Design review of an antibody Fv against a bacterial endonuclease

Target, a bacterial endonuclease: MNKGYVYFLTNYRRTPIYIGVTNNIHSRVWKHKLGEGSLFTSKYKLTILIYAEEYDTISDAIAREKQLKNWHKQWKWNLVKQNNPTLEDWYDTLRGW

Starting Fv, with heavy (H:) and light (L:) chains each numbered sequentially: VH: EVQLVQSGAEVKKPGSSVKVSCKASGYTFTRSFIHWVRQAPGQGLEWIGEIYAYSGRTNYNQKFKDRATLTVDKSTSTAYMELSSLRSEDTAVYYCARQPLIQSPSEDSDIWGQGTLVTVSS VL: DIQMTQSPSSVSASVGDRVTITCKASQGDQPYLAWYQQKPGKSPKLLIYAAGILQSGVPSRFSDSGSGTDFTLTISSLQPEDFATYFCQQRYNGPWTFGGGTKVEIK

Predicted structure:
């Protein structure tokens, strides 16, 4: 499948939101958990998957990522909390993905 | 295809309880929230609460917190809503609705069950 | 909790007309609302969520606009199959809350 994913990461304390895009969400989040994601996410320990969206193509996911990066911070948190009110790490639900 | 199939209509006496089932198929049940919403005759929609199918964690509308209980049975991919201390004003169609963890704008966003009419009369 | 005030409660319009439905949130600063269509005897059907993204199979004559507290749903050219009641929904602050509904009737 050539699906694209927009995903949100946060740190242990659930204070920042990082938005990324990938065509392989399980392996990409695993790389973040190993500290192999990006310089920014490694430095700030952004390893908790709190939200994701799926798109039919990576191009659609990239367009969504750009839109979301321009949102107010509170709108981003509201979107996450509506879908994940306890801010649980969704990573384990991706097994077999 | 994603489907939510609810249990049949029920007639209840005031003071009793009702338990409505919602059986899911066509997707991984634990990768979703199940919401419960009711609609009294000729009225709008009223959210009762939600349950995360993976953990069983619930959030309730404060109006229903003392009377509503949401549960899931992961082995049968079934969600349940129980409402106790029924009154005539609880007469409504009760819906379950799936919210997938990972949202997709294609075909499988929020899917609603067919609704269950619960009538409370003496 | 956020109250959703939806207007009008009903509208009578002809095929081909532009129909506009509004919702106002009592407070908050929202990027968008969800919009639902419900036909008699049927469950609600999601039309629009996530900043104007139409559900699959929803005609392009449906669109939304607004942010913050004031939002609209527009049907650019009303069709006979658009007879229904329409609801807005917010789900970003506290419990889900719905507007009171707008019944669209053809003259």
């Amino acid at each position: 499948m050539n699906k694209g994913y927009v995903y949100f990461l946060t740190n242990y304390r659930r204070t920042p939101i990082y938005i990324g895009v990938t065509n392989n969400i399980h392996s990409r989040v695993w790389k973040h958990k190993l500290g192999e994601g990006s310089l920014f996410t490694s430095k700030y320990k952004l390893t908790i998957l709190i939200y994701a969206e799926e798109y039919d193509t990576i191009s659609d996911a990239i367009a969504r990522e750009k839109q979301l990066k321009n949102w107010h911070k509170q709108w981003k948190w509201n979107l996450v909390k509506q879908n994940n009110p306890t801010l649980e790490d969704w990573y384990d639900t991706l097994r077999g993905w | 295809e994603v489907q939510l199939v609810q249990s049949g209509a029920e007639v209840k006496k005031p003071g009793s309880s009702v338990k409505v089932s919602c059986k899911a198929s066509g997707y991984t049940f634990t990768r979703s929230f199940i919401h419960w919403v009711r609609q009294a005759p000729g009225q709008g929609l009223e959210w009762i609460g939600e349950i995360y199918a993976y953990s069983g964690r619930t959030n309730y509308n404060q109006k229903f917190k003392d009377r509503a209980t949401l549960t899931v049975d992961k082995s049968t991919s079934t969600a349940y809503m129980e409402l106790s201390s029924l009154r005539s004003e609880d007469t409504a169609v009760y819906y379950c609705a799936r919210q997938p963890l990972i949202q997709s704008p294609s075909e499988d966003s929020d899917i609603w069950g067919q609704g269950t009419l619960v009538t409370v009369s003496s | 909790d956020i109250q959703m005030t939806q207007s009008p409660s009903s509208v009578s319009a002809s095929v081909g007309d532009r129909v506009t439905i509004t919702c106002k949130a009592s407070q908050g600063d929202q990027p968008y609302l969800a919009w639902y269509q419900q036909k008699p005897g049927k469950s609600p059907k999601l039309l629009i969520y996530a900043a104007g993204i139409l559900q699959s199979g929803v005609p392009s004559r449906f669109s939304d606009s607004g942010s913050g507290t004031d939002f609209t749903l527009t049907i650019s050219s009303l069709q006979p199959e658009d007879f229904a009641t329409y609801f807005c929904q917010q789900r970003y602050n506290g419990p889900w809350t719905f507007g009171g509904g707008t019944k669209v009737e053809i003259k």

All structures and effects on binding described here are computed predictions, not measurements.

The first trial, H:I102L, changes a CDR-H3 residue that rests against target Ala52, Glu53, Glu54 and Trp97. Relative to the starting design, it is predicted to disfavor complex formation, so the start remains the parent sequence. No reliable binding arrangement emerges. Since leucine is just as large and similarly hydrophobic, this site probably depends on isoleucine's shape.

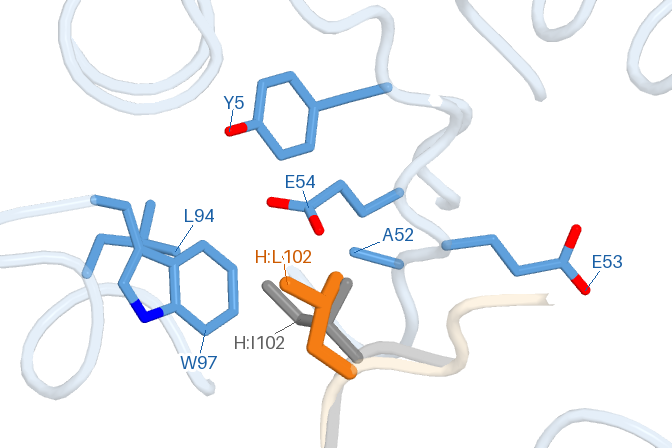
H:I102L, with the old side chain in gray, the new in orange, and target residues including Ala52, Glu53, Glu54 and Trp97 in blue. Dashes in these pictures mark polar contacts in a single prediction; a bond that most other predictions lack is treated as absent in the text.

H:Q103N shortens the next residue, whose backbone hydrogen-bonds to that of target Glu54. The predicted outcome is a loss of binding, and the complex becomes uncertain. Asparagine has different backbone preferences and may disturb this pairing.

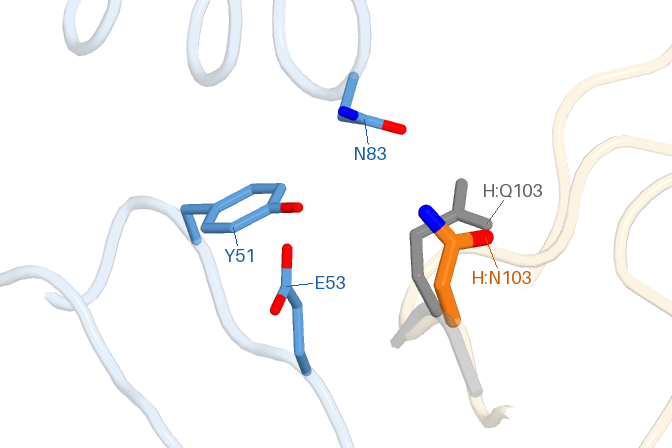
H:Q103N beside target Tyr51, Glu53 and Asn83.

H:S106T adds a methyl group to a CDR-H3 serine that only grazes target Asp56. It is expected to render the binder less potent. With no dependable placement of the Fv, the cause is unclear, though branching close to the backbone may strain the loop.

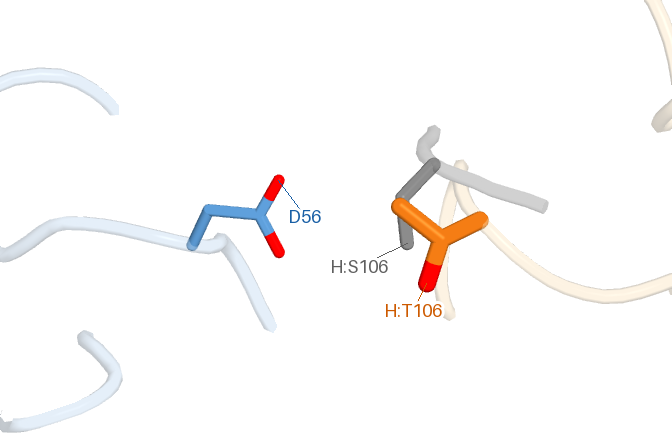
H:S106T beside target Asp56.

L:P31S replaces a CDR-L1 proline lying against target Trp71 and Trp75. This variant underperforms the parent sequence in predicted binding, and its position on the target is uncertain. A flexible, polar serine probably suits the two tryptophans less well than proline's rigid, nonpolar ring.

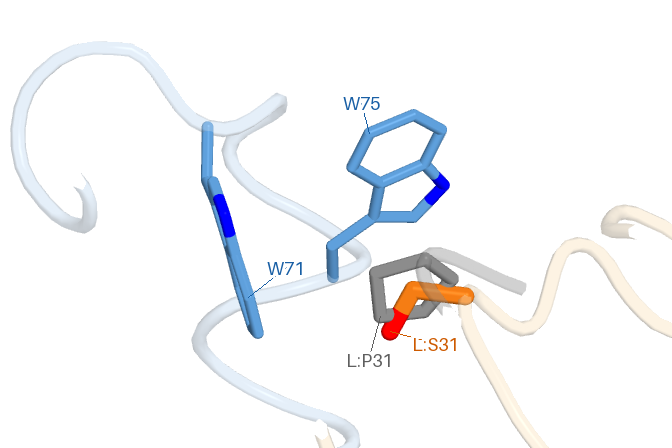
L:P31S beside target Trp71 and Trp75.

H:F33Y adds a hydroxyl to the CDR-H1 ring that touches target Pro85. It is predicted to make the Fv bind better, and it enters the parent sequence. H:Tyr33 keeps that contact while also touching and hydrogen-bonding to target Asn84 and Thr86. The hydroxyl likely helps by engaging polar groups in this target loop.

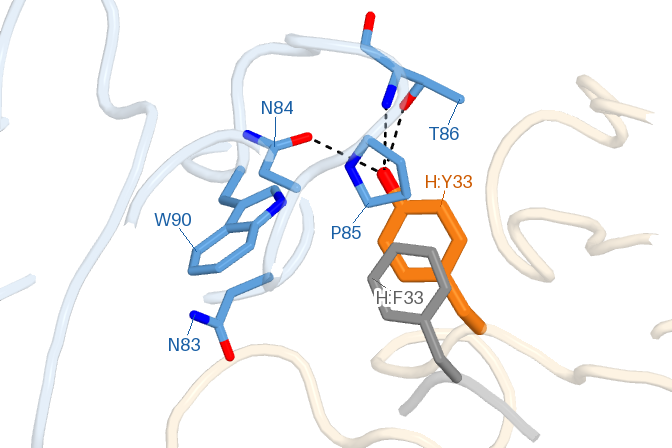
H:F33Y among target Asn83, Asn84, Pro85, Thr86 and Trp90.

H:S55G removes the side chain of a CDR-H2 serine that hydrogen-bonds to target Glu88. Modelled complex formation seems unaffected, and the serine stays. Glycine makes no lasting contact, and the bond from L:Asp29 to target His72 also disappears, suggesting that neither bond contributes much.

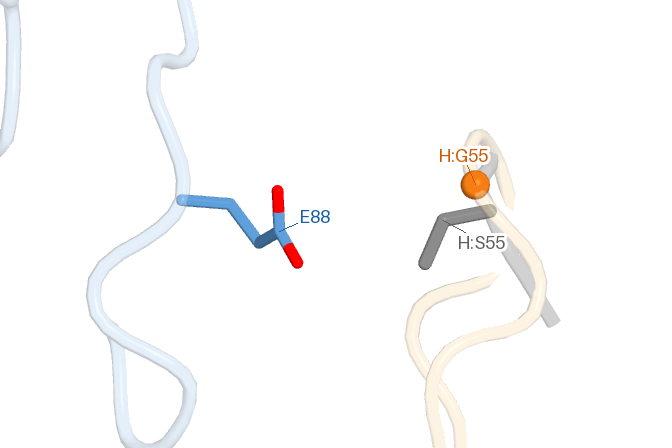
H:S55G beside target Glu88.

H:L101Y enlarges a CDR-H3 residue nestled against target Trp90 and Thr93. The computed outcome is a large loss of binding, with no trustworthy arrangement of the complex. Tyrosine is probably too bulky or too polar for the space leucine fills.

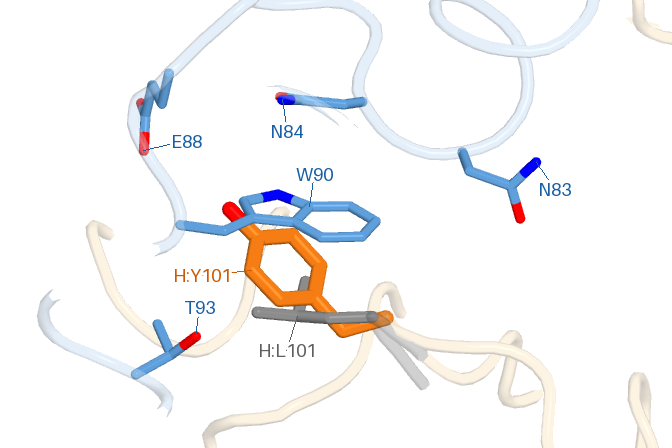
H:L101Y among target Asn83, Asn84, Glu88, Trp90 and Thr93.

H:S104D puts an acid in CDR-H3, where serine touches and hydrogen-bonds to target Glu54. It is predicted to render the binder far less potent. The new contacts cannot be assigned reliably, but repulsion between neighboring carboxylates is a likely cause.

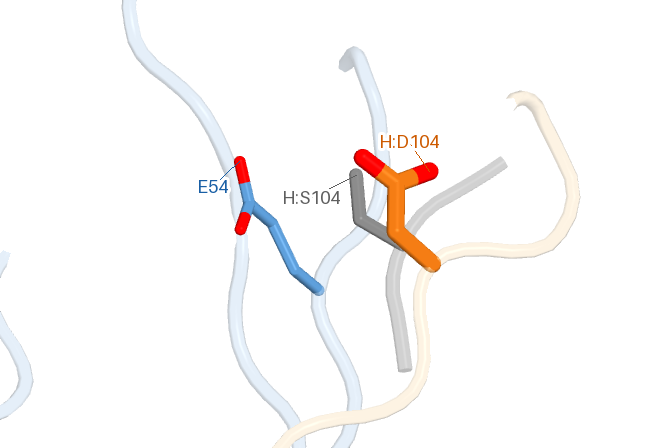
H:S104D beside target Glu54.

H:Y54W enlarges the CDR-H2 ring that lies on target Asp92 and Thr93. The variant roughly matches the parent sequence in predicted binding and is not carried forward. Tryptophan touches the same residues, so either ring appears sufficient.

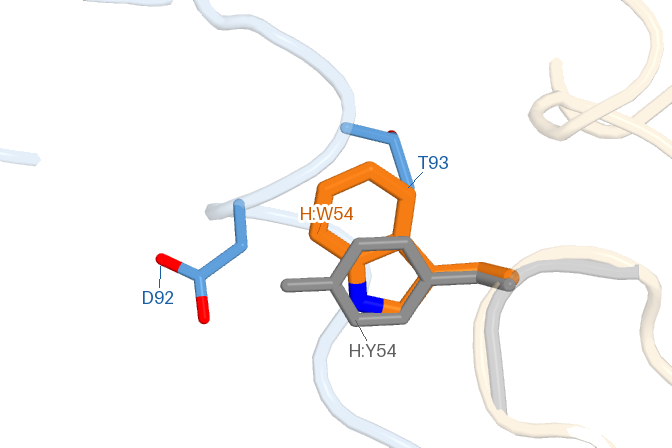
H:Y54W beside target Asp92 and Thr93.

L:P95T replaces a CDR-L3 proline that has no persistent contact with the target. The Fv is predicted to bind better, and the replacement joins H:F33Y in the parent sequence. Threonine makes no steady contact either, but L:Tyr49 gains hydrogen bonds to target Gln82 and Asn83. Meanwhile H:Glu50 loses contact with target Pro85, and H:Ser55 and L:Asp29 lose their bonds to target Glu88 and His72, respectively. The benefit looks indirect, perhaps because removing proline lets the loops settle differently.

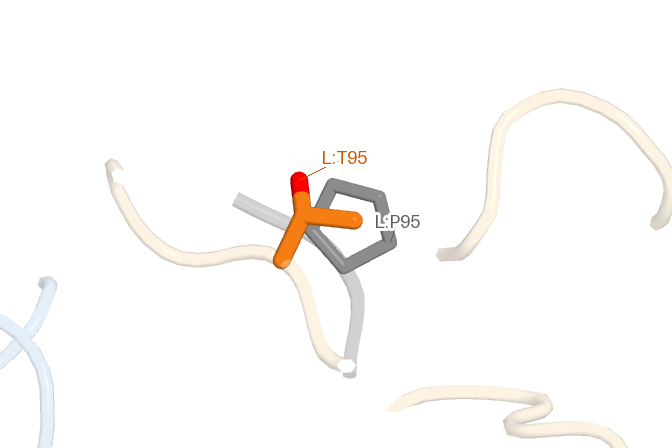
L:P95T, with no target residue near enough to draw.

H:Y52L removes a CDR-H2 ring that leans on target Glu88. Relative to the parent sequence, it is predicted to disfavor complex formation. Leucine scarcely reaches that glutamate, and packing is lost between H:Arg31 and target Thr93, H:Arg57 and target Thr86, and L:Ser67 and target Trp75. The ring's reach may help seat the whole Fv.

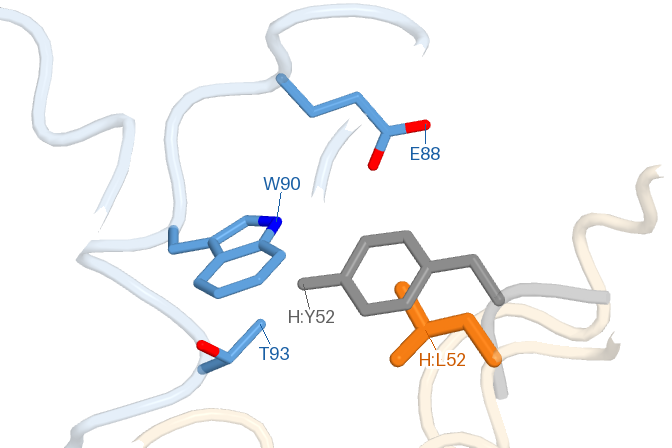
H:Y52L beside target Glu88, Trp90 and Thr93.

H:L101G strips away the CDR-H3 side chain that meets target Trp90 and Thr93. The predicted outcome is a large loss of binding, leaving no well-defined complex. Glycine probably leaves a gap and loosens the loop. Together with the tyrosine trial, this suggests a need for a medium-sized hydrophobic residue.

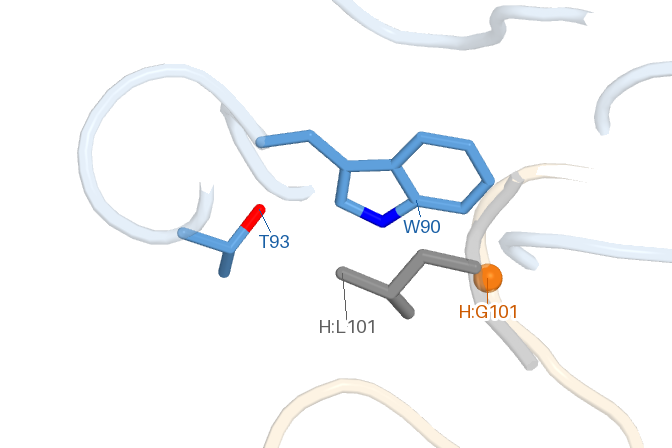
H:L101G beside target Trp90 and Thr93.

L:W96V shrinks a CDR-L3 residue that makes no stable target contact. It is predicted to render the binder far more potent and is added to the parent sequence. Valine also lacks a stable contact, but H:Tyr33 and H:Tyr52 now press against target Trp90, with H:Tyr33 hydrogen-bonding to it too. The bonds from H:Gln99 and L:Tyr49 to target Gln82 are lost, as is the packing of L:Asp29 against target Trp75. This part of CDR-L3 usually adjoins the heavy chain, so a smaller residue may give the two heavy-chain tyrosines room to shift.

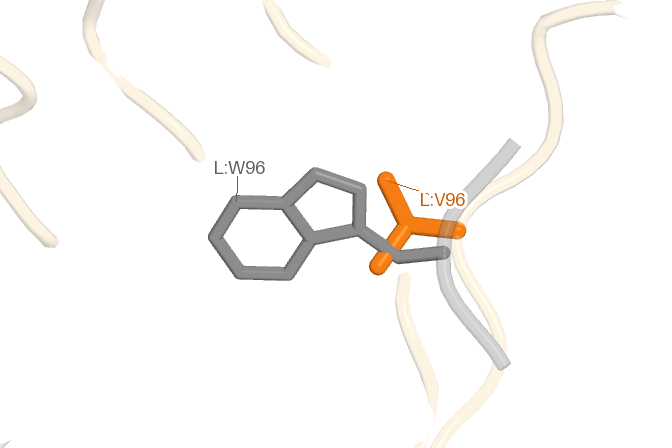
L:W96V, with no target residue close enough to appear.

L:D29R reverses the charge of a CDR-L1 residue that hydrogen-bonds to target Trp75 and, through its backbone, to target Asn78. The variant falls far short of the parent sequence in predicted binding. Arginine keeps only the backbone bond, and L:Tyr32 loses contact with target Leu79. Aspartate likely accepts a hydrogen bond from the tryptophan's ring NH, which an arginine side chain cannot do.

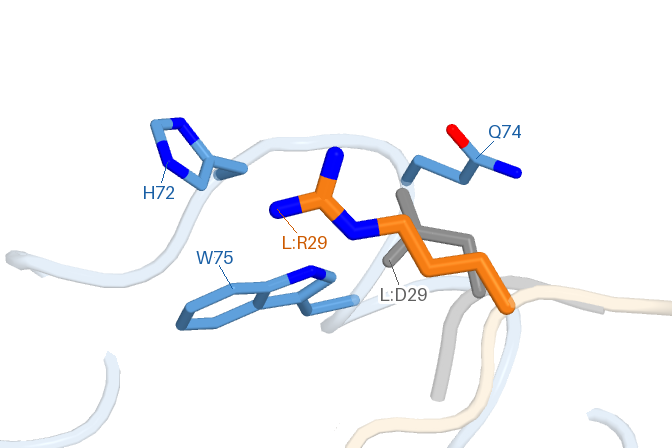
L:D29R beside target His72, Gln74 and Trp75.

H:I34M changes a CDR-H1 residue with no consistent target contact. The Fv is expected to bind about as before, and isoleucine stays. Methionine gains no contact, probably because this position faces into the antibody core.

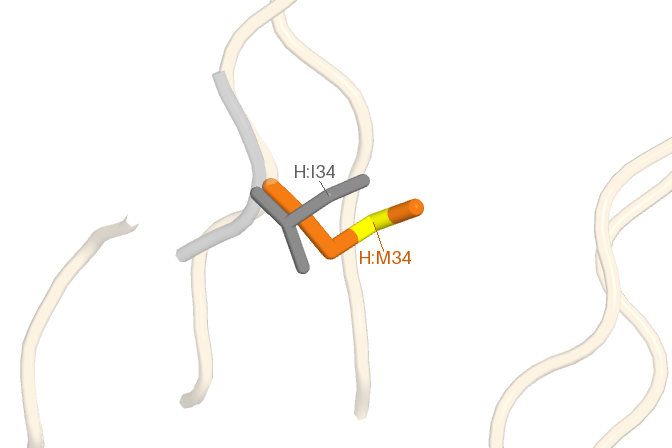
H:I34M, with no target residue near enough to show.

H:S106R lengthens a CDR-H3 residue that by now hydrogen-bonds to target Asp56. Modelled complex formation seems essentially unchanged, so the serine is retained. Arginine touches target Asp56 and forms a salt bridge with it, but also approaches the positive target Lys3. Attraction and repulsion may cancel, and the tolerance for arginine suggests that threonine's earlier penalty was not one of size alone.

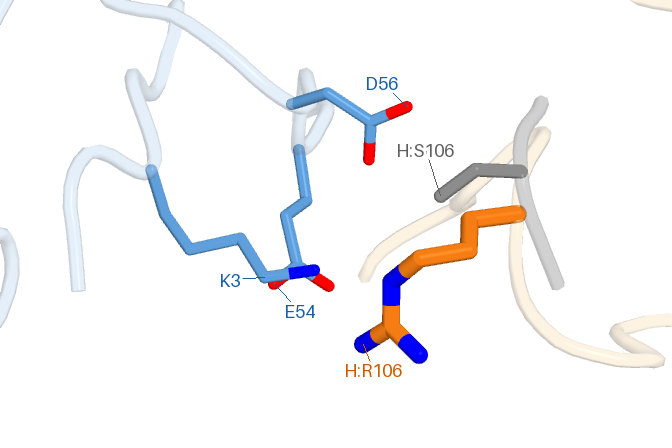
H:S106R beside target Lys3, Glu54 and Asp56.

H:S104E places glutamate where the CDR-H3 serine rests against target Glu54. The computed outcome is a large loss of binding. The contact persists but now brings two negative charges together. H:Gln103 gains a backbone bond to target Ala52, while H:Tyr52 loses contact with target Trp90. As with aspartate, repulsion is the likely explanation.

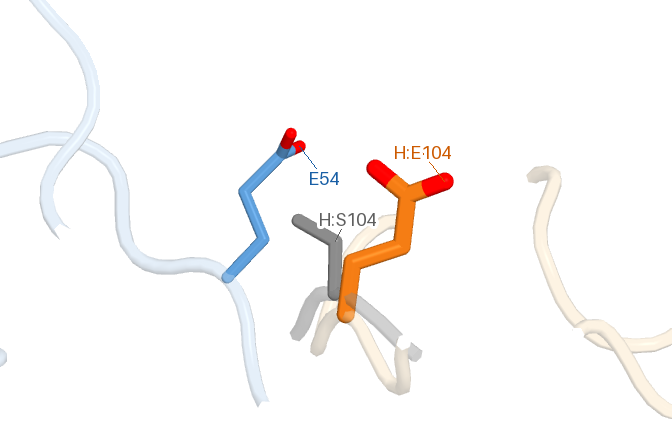
H:S104E beside target Glu54.

The best design overall carries H:F33Y + L:P95T + L:W96V. It is predicted to bind far better than the start, and its interface is modelled with confidence.

Final sequence: VH: EVQLVQSGAEVKKPGSSVKVSCKASGYTFTRSYIHWVRQAPGQGLEWIGEIYAYSGRTNYNQKFKDRATLTVDKSTSTAYMELSSLRSEDTAVYYCARQPLIQSPSEDSDIWGQGTLVTVSS VL: DIQMTQSPSSVSASVGDRVTITCKASQGDQPYLAWYQQKPGKSPKLLIYAAGILQSGVPSRFSDSGSGTDFTLTISSLQPEDFATYFCQQRYNGTVTFGGGTKVEIK

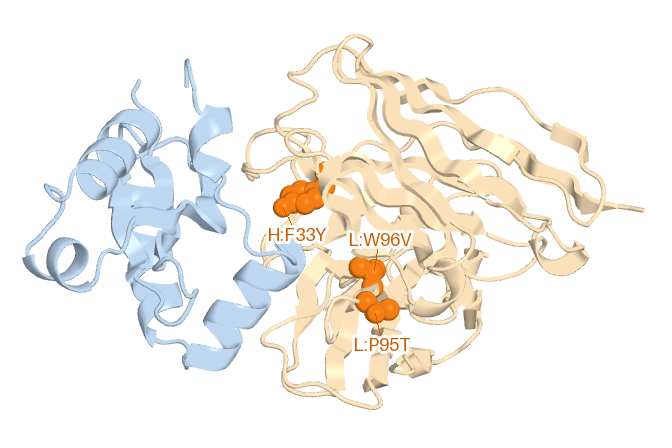
The final complex, with the target in pale blue, the binder in pale orange and the side chains that differ from the start as orange spheres.

Against this target, the predictions favor a closely fitted CDR-H3. That means a medium-sized hydrophobic H:Leu101 against target Trp90 and Thr93, a beta-branched H:Ile102 against target Ala52 to Glu54 and Trp97, H:Gln103 pairing with the backbone of target Glu54, and a small, neutral H:Ser104 beside that acid. They also favor the hydroxyl-bearing ring of H:Tyr33 and the aromatic reach of H:Tyr52 around target Trp90 and the preceding loop. In the light chain, the preferred partners for the target's Trp71 and Trp75 patch are the nonpolar L:Pro31 and the hydrogen-bond acceptor L:Asp29, while L:Thr95 and the compact L:Val96 appear to help indirectly.

The predictions argue most strongly against an acid in place of H:Ser104, a much larger or smaller residue in place of H:Leu101, and arginine in place of L:Asp29. Even conservative replacements in CDR-H3 can cost predicted binding, whereas a larger ring at H:Tyr54 or a salt bridge to target Asp56 near Lys3 offers no clear gain.